Designing a minibinder against an Acidobacteriota ferredoxin-type protein

This site posed a mixed chemical problem: exposed aromatic side chains to cover, glycine-containing loops with backbone groups to satisfy, and several lysines and arginines to accommodate. The target was a 4Fe-4S ferredoxin-type domain-containing protein from an Acidobacteriota bacterium, possibly just one domain of it. All structures and binding effects here were computed, and only experiments could confirm them.

Target sequence: MILALVLASGVVRASGAPAGGGTPVVDRAHHEVRFEATVQPNAMSRPFGVQGHHAIVWKGGKSKTWALFVSEASDHDVRAALESLGAHAGENLTPDSWNARKDPDNHEPDKRVEGTRVSVFVEWRGSGGRIPLAKLIDESLRTKPLLDFRYGGNEKFQKDFKSGCIVCLYSCPGGAIGNHAHTIRDYVRNGVVYASIPERLPPAGTKVTIILKLEGP

Starting binder, 69 residues: SKELKERMLKFVKDEILPKLKDDYGAKDEDLEAFLKELKDSIPDDMDDEDMIDEFIEQSINNFIEYLNK

Co-folded model of the target and the binder:
């Protein structure tokens, strides 16, 4: 009967506990990367203002002011952690494809991020478990946001631009993870706009755990 | 930088706001509020022009959507 008590103790393992500091936790059994962040619930909720595409940005990154979640872990460390679990970087978006997005005379094929599928969850003390990112944001064209995250990688861009972006809500080379549901040009041409839902988020500055789960090949 | 931020906001004021008024019928009070929100939202120490440009573009798209409601 000691084994049953050990299993009960194992069940209370704090899977909802925040990851420690700035080092991502790699959970090979569940194919997850976990790290600590803080929430900025109004970064994406202003009536005229910024509808951001920066869901998660490293606190050392240039784009952190506009992020819904400011990560303690760097974009470089998160990328390395994902690759240690076997994530395949798509690497199919380039600065040239990004720079061409506004040019009506550009004939470059419209592209979307490719790579290993990633599910994004958020958890905090009192959340009642992990919450899918999709429940914490709205998309202007739909009542349910289209989120299909892929690990794009973008190591060179991360080194060059230092945005710190870990999760982008659309397709761009600027984020380690982007949203395959939208092309590069959808951001500019179709008026796709994301907003946070502050009433579903904890107060500003609350510490949360970000959970990135790899979803197969 | 504050200088870069001010130059880019001047471009918005001089080149973008008139088009929002003419093409989308934006009211002057909404244009003033939009410009103020941009000013308040862009860090003074941001020195990456491409990042400020992207932020302004998204903000313009959101403002147009507001005007179309």
């Amino acid at each position: 009967m000691i084994l049953a008590l050990v299993l009960a103790s194992g069940v209370v393992r704090a899977s909802g506990a925040p990851a420690g500091g700035g080092t991502p936790v790699v959970d090979r059994a569940h194919h997850e990367v976990r790290f600590e962040a803080t929430v900025q619930p109004n970064a994406m909720s202003r009536p005229f203002g910024v509808q951001g595409h920066h869901a998660i940005v490293w606190k050392g990154g240039k784009s952190k002011t506009w992020a819904l979640f400011v990560s303690e872990a760097s974009d470089h460390d998160v990328r390395a952690a994902l690759e240690s679990l076997g994530a395949h970087a798509g690497e199919n978006l380039t600065p040239d494809s990004w720079n061409a997005r506004k040019d009506p005379d550009n004939h470059e094929p419209d592209k979307r991020v490719e790579g290993t599928r990633v599910s994004v969850f958020v958890e905090w003390r009192g959340s009642g478990g992990r919450i899918p990112l999709a429940k914490l944001i709205d998309e202007s064209l739909r009542t349910k946001p289209l989120l299909d995250f892929r690990y794009g990688g973008n190591e060179k861009f991360q080194k060059d631009f230092k945005s710190g972006c870990i999760v982008c809500l659309y397709s761009c080379p600027g984020g380690a993870i982007g949203n395959h549901a939208h092309t590069i040009r959808d951001y500019v041409r179709n008026g796709v706009v994301y907003a946070s839902i502050p009433e579903r988020l904890p107060p500003a500055g609350t510490k949360v755990t970000i959970i990135l789960k790899l979803e197969g090949p | 930088s504050k200088e870069l931020k001010e130059r880019m906001l001047k471009f918005v004021k001089d080149e973008i706001l008139p088009k929002l008024k003419d093409d989308y019928g934006a009211k002057d009070e909404d244009l003033e509020a939009f410009l103020k929100e941009l000013k308040d939202s862009i860090p003074d120490d941001m020195d990456d022009e491409d990042m400020i440009d992207e932020f302004i573009e998204q903000s313009i798209n959101n403002f147009i959507e507001y005007l179309n409601k």

The binder met the target through its second and third helices and the loop between them. Each round was built on the running best, initially this starting design. Substitutions always refer to the binder, and target residues are identified as such.

Round 1 combined S59T, F63I and Y66R in helix 3. S59 had grazed target F48, G49 and V50, while F63 and Y66 rested against target F48. In this variant, the predicted hold on the target was weaker. No reliable binding pose emerged. Removing two aromatic neighbours of an exposed phenylalanine may have hurt, but the substitutions could not be judged separately.

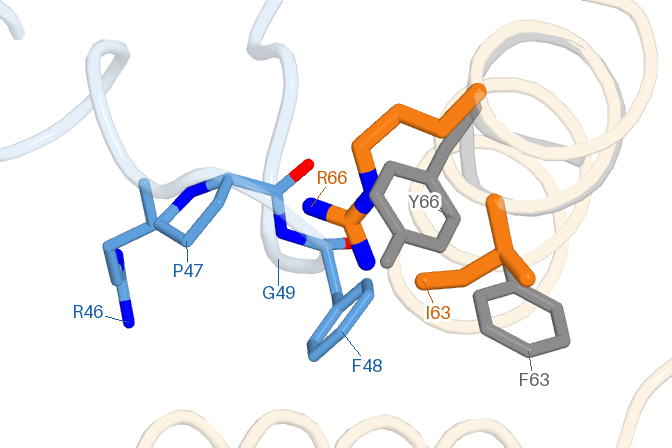
Y66R and F63I overlaid on the earlier pose near target R46, P47, F48 and G49, with old side chains gray, new ones orange and target residues blue. These views use one predicted model apiece and draw its polar contacts as dashes; only those that persist from model to model count as bonds in the text.

Round 2 tried D48T in the loop, where the aspartate formed a salt bridge with target K62. Set against the running best, the variant was a weaker predicted binder. Its placement was uncertain, but neutral threonine cannot form that ion pair, which suggested the charge mattered at this stage.

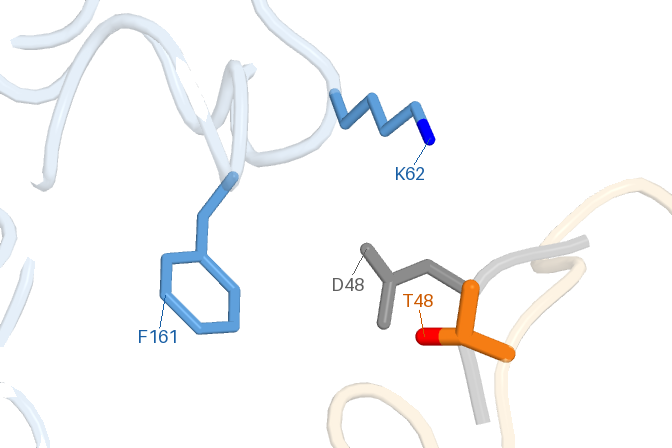
D48T beside target K62 and F161.

Round 3 made D50T, at a helix 3 position with no consistent target contact. The modelled hold was neither noticeably tighter nor looser. Threonine only brushed target F161, apparently too little to matter, and it was not kept.

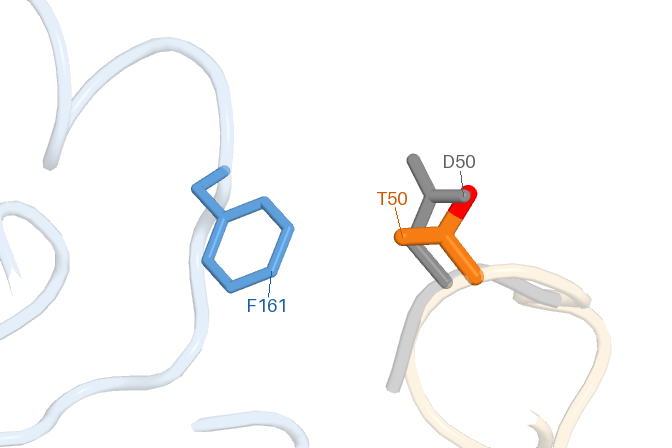
D50T beside target F161.

Round 4 paired D50Q with F55I. D50 had no regular partner, whereas F55 lay against target V50 and W66. With these applied, binding was expected to weaken. The model found no dependable pose. A shorter, branched side chain at 55 might cover that patch poorly, though D50Q could also have contributed.

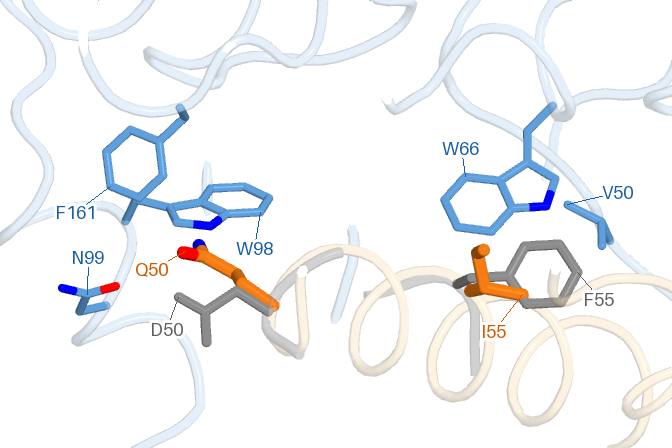
F55I and D50Q overlaid on the earlier pose near target V50, W66, W98 and F161.

Round 5 brought D30I in helix 2 and S59W in helix 3. Both old residues skimmed target F48, and S59 also skimmed target G49 and V50. The binder ended up binding worse in the prediction. Its position was unresolved. Tryptophan may have been too bulky so near the target loop, but it was not tested alone.

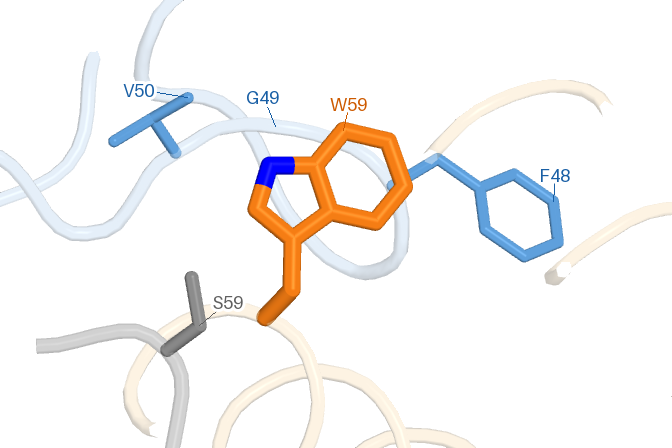
S59W near target F48, G49 and V50.

Round 6 tested F55Y and E57D. F55 sat on target V50 and W66, and E57 both leaned on and ion-paired with target K102. In this variant, the computed hold was essentially unchanged. Tyrosine kept the same partners and aspartate kept the salt bridge, as might be expected from preserving a ring and a charge. Neither was carried forward.

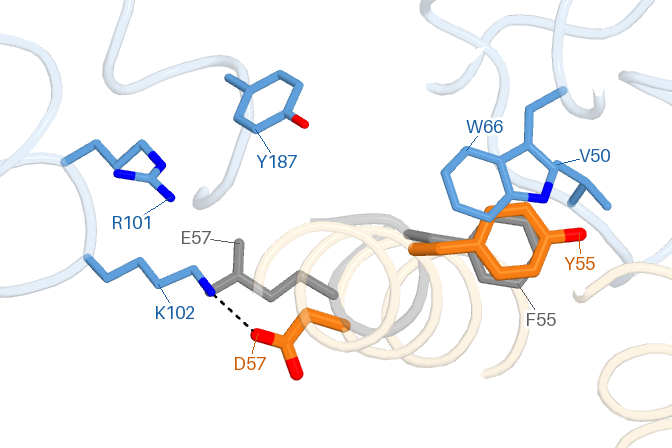
F55Y and E57D with target V50, W66, R101, K102 and Y187.

Round 7 combined D30L and F55R. D30 was at the fringe of target F48, and F55 covered target V50 and W66. Compared with the running best, this was a far stronger predicted binder, and it took over. L30 settled against target F48, plausibly a better neighbour for that ring than a carboxylate. R55 lay along target V50, Q51 and W66 and hydrogen-bonded to the Q51 backbone, although it came close to the like charge of target R46.

Elsewhere, binder E37 gained a salt bridge to target R46 and contact with target P47, and binder S41 also met that arginine. Binder E54 lost target W98, and binder E57 lost its salt bridge to target K102. With so much shifting, neither substitution could take sole credit.

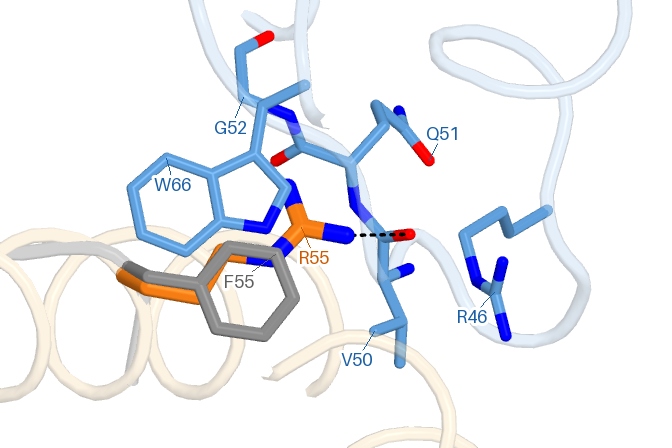
F55R among target R46, V50, Q51, G52 and W66.

Round 8 introduced E37S, S41P and N61F. E37 ion-paired with target R46 and touched target P47 and V50. S41 touched target R46 and made a backbone hydrogen bond to target W66, while N61 grazed target Y187 and V188. The predicted effect was a much looser hold. No trustworthy pose remained. Serine gave up the charge and proline probably distorted helix 2, but the blame could not be divided.

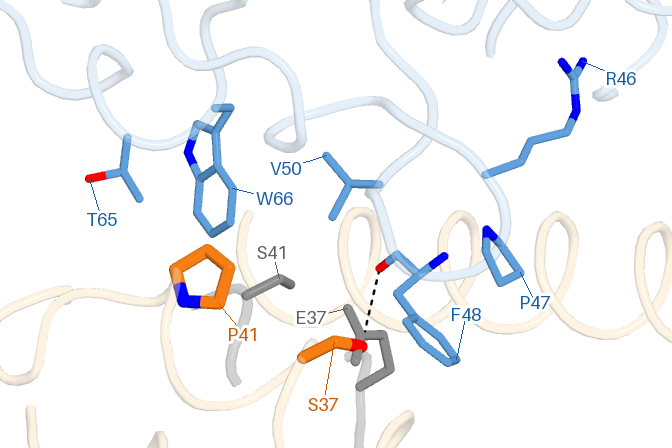
E37S and S41P near target R46, P47, F48, V50 and W66.

Round 9 made D53A, at a helix 3 aspartate that bridged target R101 and K102. With this applied, binding was expected to weaken sharply. The variant could not be placed reliably. Since alanine suits helices, the likelier cause was losing the carboxylate that balanced those basic side chains.

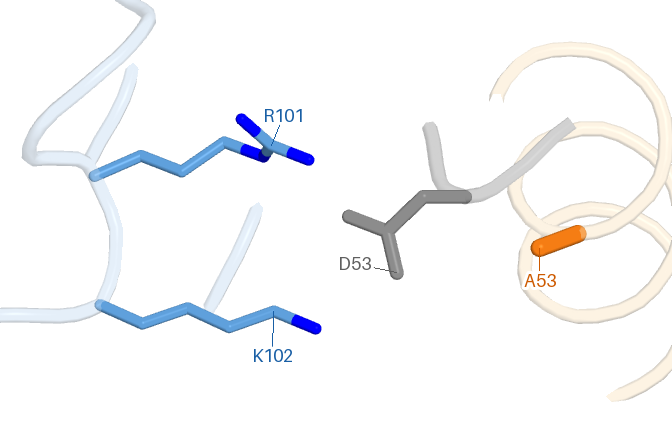
D53A facing target R101 and K102.

Round 10 combined M51V, R55F and E57D. M51 touched target K62, W66, F161 and S163. R55 lay on target V50, Q51 and W66, bonded to the Q51 backbone and near target R46. E57 ion-paired with target R101 and touched target K102 and V188. The binder ended up binding far better in the model and became the running best.

V51 kept target K62 and W66, the restored F55 covered target V50, Q51, G52 and W66, and D57 bridged both target R101 and K102. Binder D47 also gained a salt bridge to target K62, and binder E54 reached target W98 and F161. Relieving repulsion with target R46 and fitting more closely with shorter side chains may both have helped. The result also suggested that arginine at 55 had not been essential to the gain in round 7.

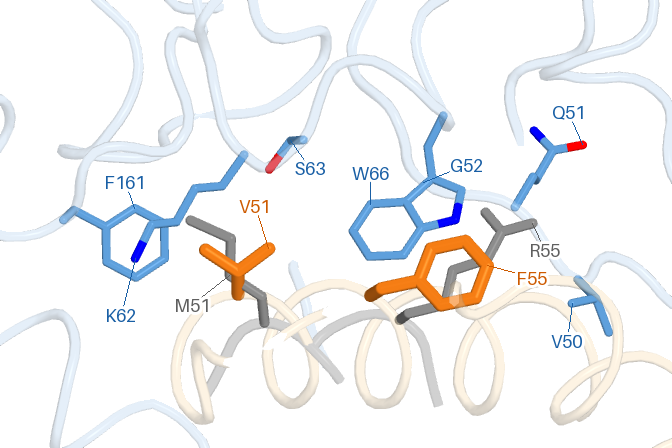
R55F and M51V among target V50, Q51, G52, K62, W66 and F161.

Round 11 paired S41D with E54I. S41 hydrogen-bonded to target R46 and, through its backbone, to target W66. E54 nestled against target W98, F161 and Y187 and hydrogen-bonded to that tyrosine. In this variant, the predicted hold was much weaker. The pose was uncertain. Isoleucine might look suited to aromatic surroundings, but it cannot make that hydrogen bond, and S41D may have added to the loss.

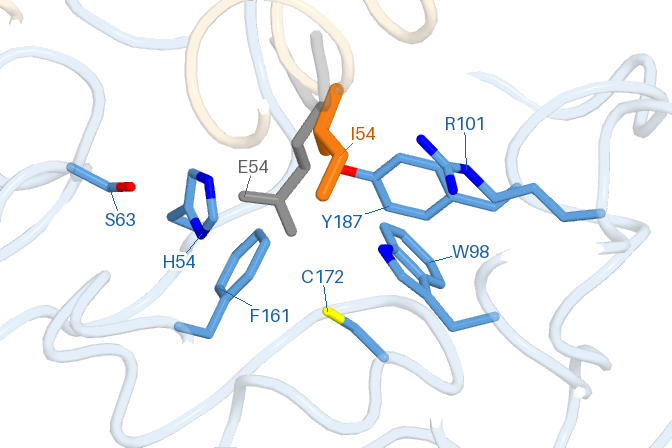
E54I overlaid on the earlier pose near target H54, W98, F161 and Y187.

Round 12 tried F63I and E65H. F63 rested on target F48, and E65 on target G191 and V193. Against the running best, the variant was a far weaker predicted binder. Both positions kept those partners, H65 added target S140 and a hydrogen bond to the target N190 backbone, and binder V51 reached target F161. However, binder S59 and N62 lost their hydrogen bonds to the target Q51 backbone. Those bonds may have been worth more than the additions, though which substitution disturbed them was unclear.

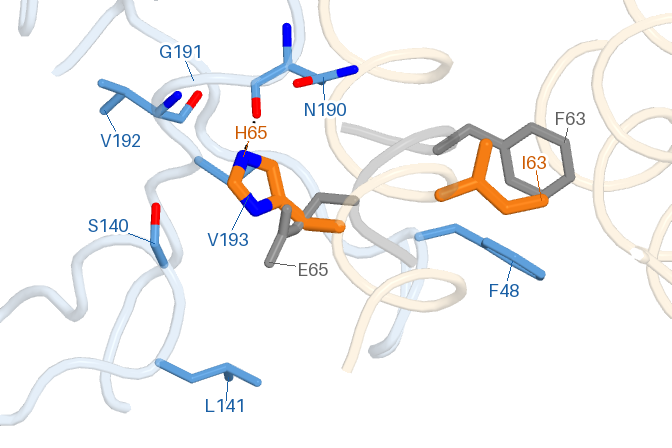
E65H and F63I near target F48, S140, N190, G191 and V193.

Round 13 made E54K alone, at the glutamate lying against target W98, F161 and Y187 and bonded to the last. The computed hold became much looser. No credible pose was found. Lysine cannot accept a hydrogen bond and would bring positive charge toward target R101, so this position probably needed more than a long side chain.

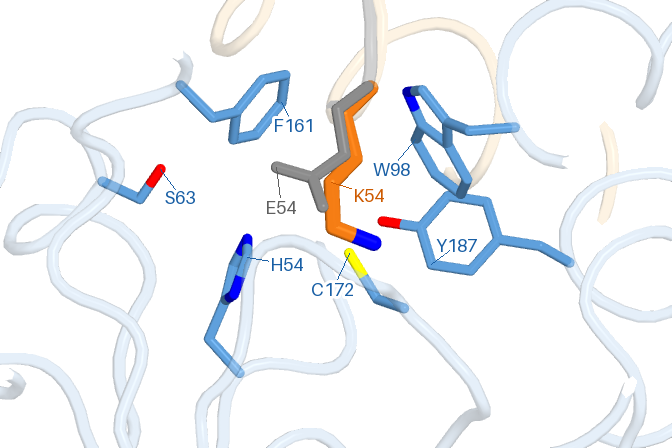
E54K overlaid on the earlier pose near target H54, W98, F161 and Y187.

Round 14 combined D48R, E54P and S59L. D48 ion-paired with target K62, E54 sat against target W98, F161 and Y187, and S59 touched target V50 and hydrogen-bonded to the target Q51 backbone. With these applied, binding was predicted to weaken greatly. The model could not settle on a pose. Charge reversal, a proline within helix 3 and a lost hydroxyl were each plausible causes.

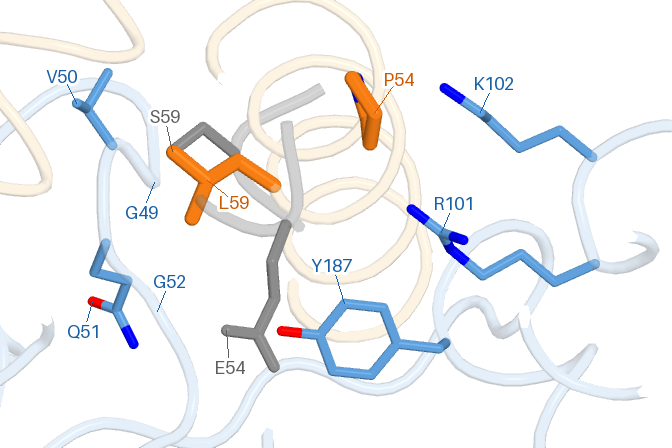
E54P and S59L overlaid on the earlier pose near target V50, Q51, G52, R101 and Y187.

Round 15 made I52L, at a helix 3 position without a stable target contact. The binder ended up binding better in the prediction, and this became the running best. L52 reached target W66, probably because leucine branches farther from the backbone, and binder V51 gained target S63, F161 and S163. Binder S59 lost touch with target V50, and binder D48 lost its salt bridge to target K62, perhaps tolerable because binder D47 supplied one.

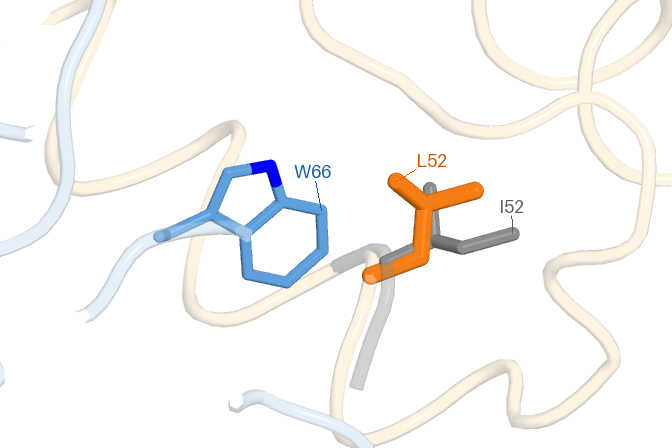
I52L beside target W66.

Round 16 paired F34H and L38A in helix 2. F34 pressed against target V50, which L38 only brushed. In this variant, the modelled hold was far weaker. There was no reliable pose to inspect. Both substitutions removed hydrophobic character, which may have uncovered that valine or loosened the binder's own core.

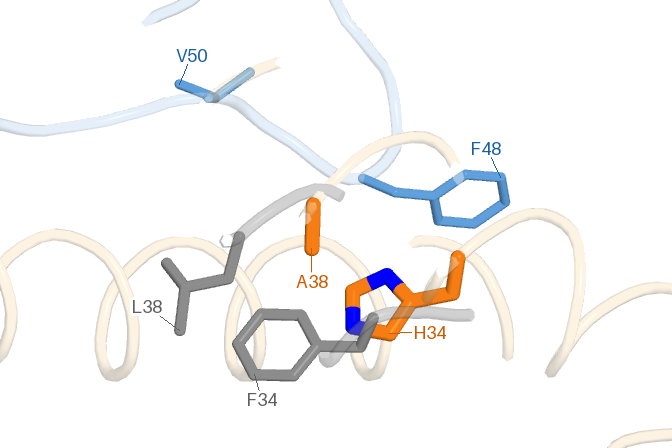
F34H and L38A near target F48 and V50.

The best design overall came from round 15 and carried D30L, M51V, I52L and E57D, with F55 back as it began. It was predicted to bind far better than the start, with a confidently modelled interface.

Final binder: SKELKERMLKFVKDEILPKLKDDYGAKDELLEAFLKELKDSIPDDMDDEDVLDEFIDQSINNFIEYLNK

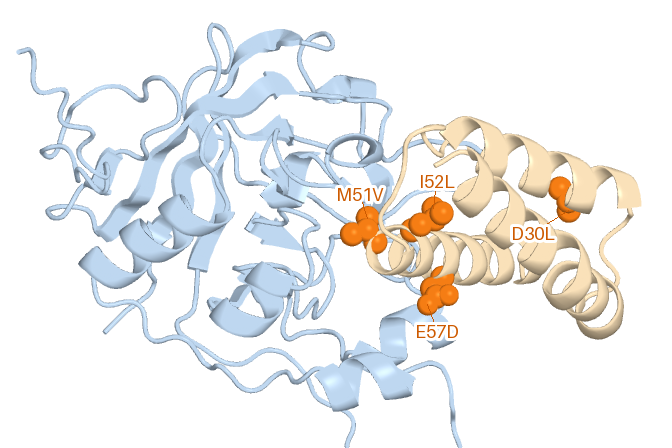
The final complex, with the target pale blue, the binder pale orange and side chains that differ from the start as orange spheres.

For this target, the predictions favored nonpolar cover on its exposed hydrophobic residues: binder L30, A33, F63 and Y66 around target F48, binder F34 and F55 on target V50, and binder P43, M46, V51, L52 and F55 around target W66. They favored acids opposite its bases, with binder D53 and D57 at target R101 and K102, binder E37 at target R46, and binder D47 or D48 at target K62. Binder E54 suited the aromatic pocket, hydrogen-bonding to target H54 and Y187, while the small polar binder S59 and N62 satisfied the backbone of the target's G49 to Q51 stretch.

The clearest things to avoid, by these predictions, were removing the acid at binder position 53, reversing the charge at 54, and neutralizing 48 when it was the only salt-bridge partner of target K62. Larger side chains at 59, helix prolines, and giving up the aromatics at 34, 63 or 66 also looked unfavorable, though those were only tested in combinations.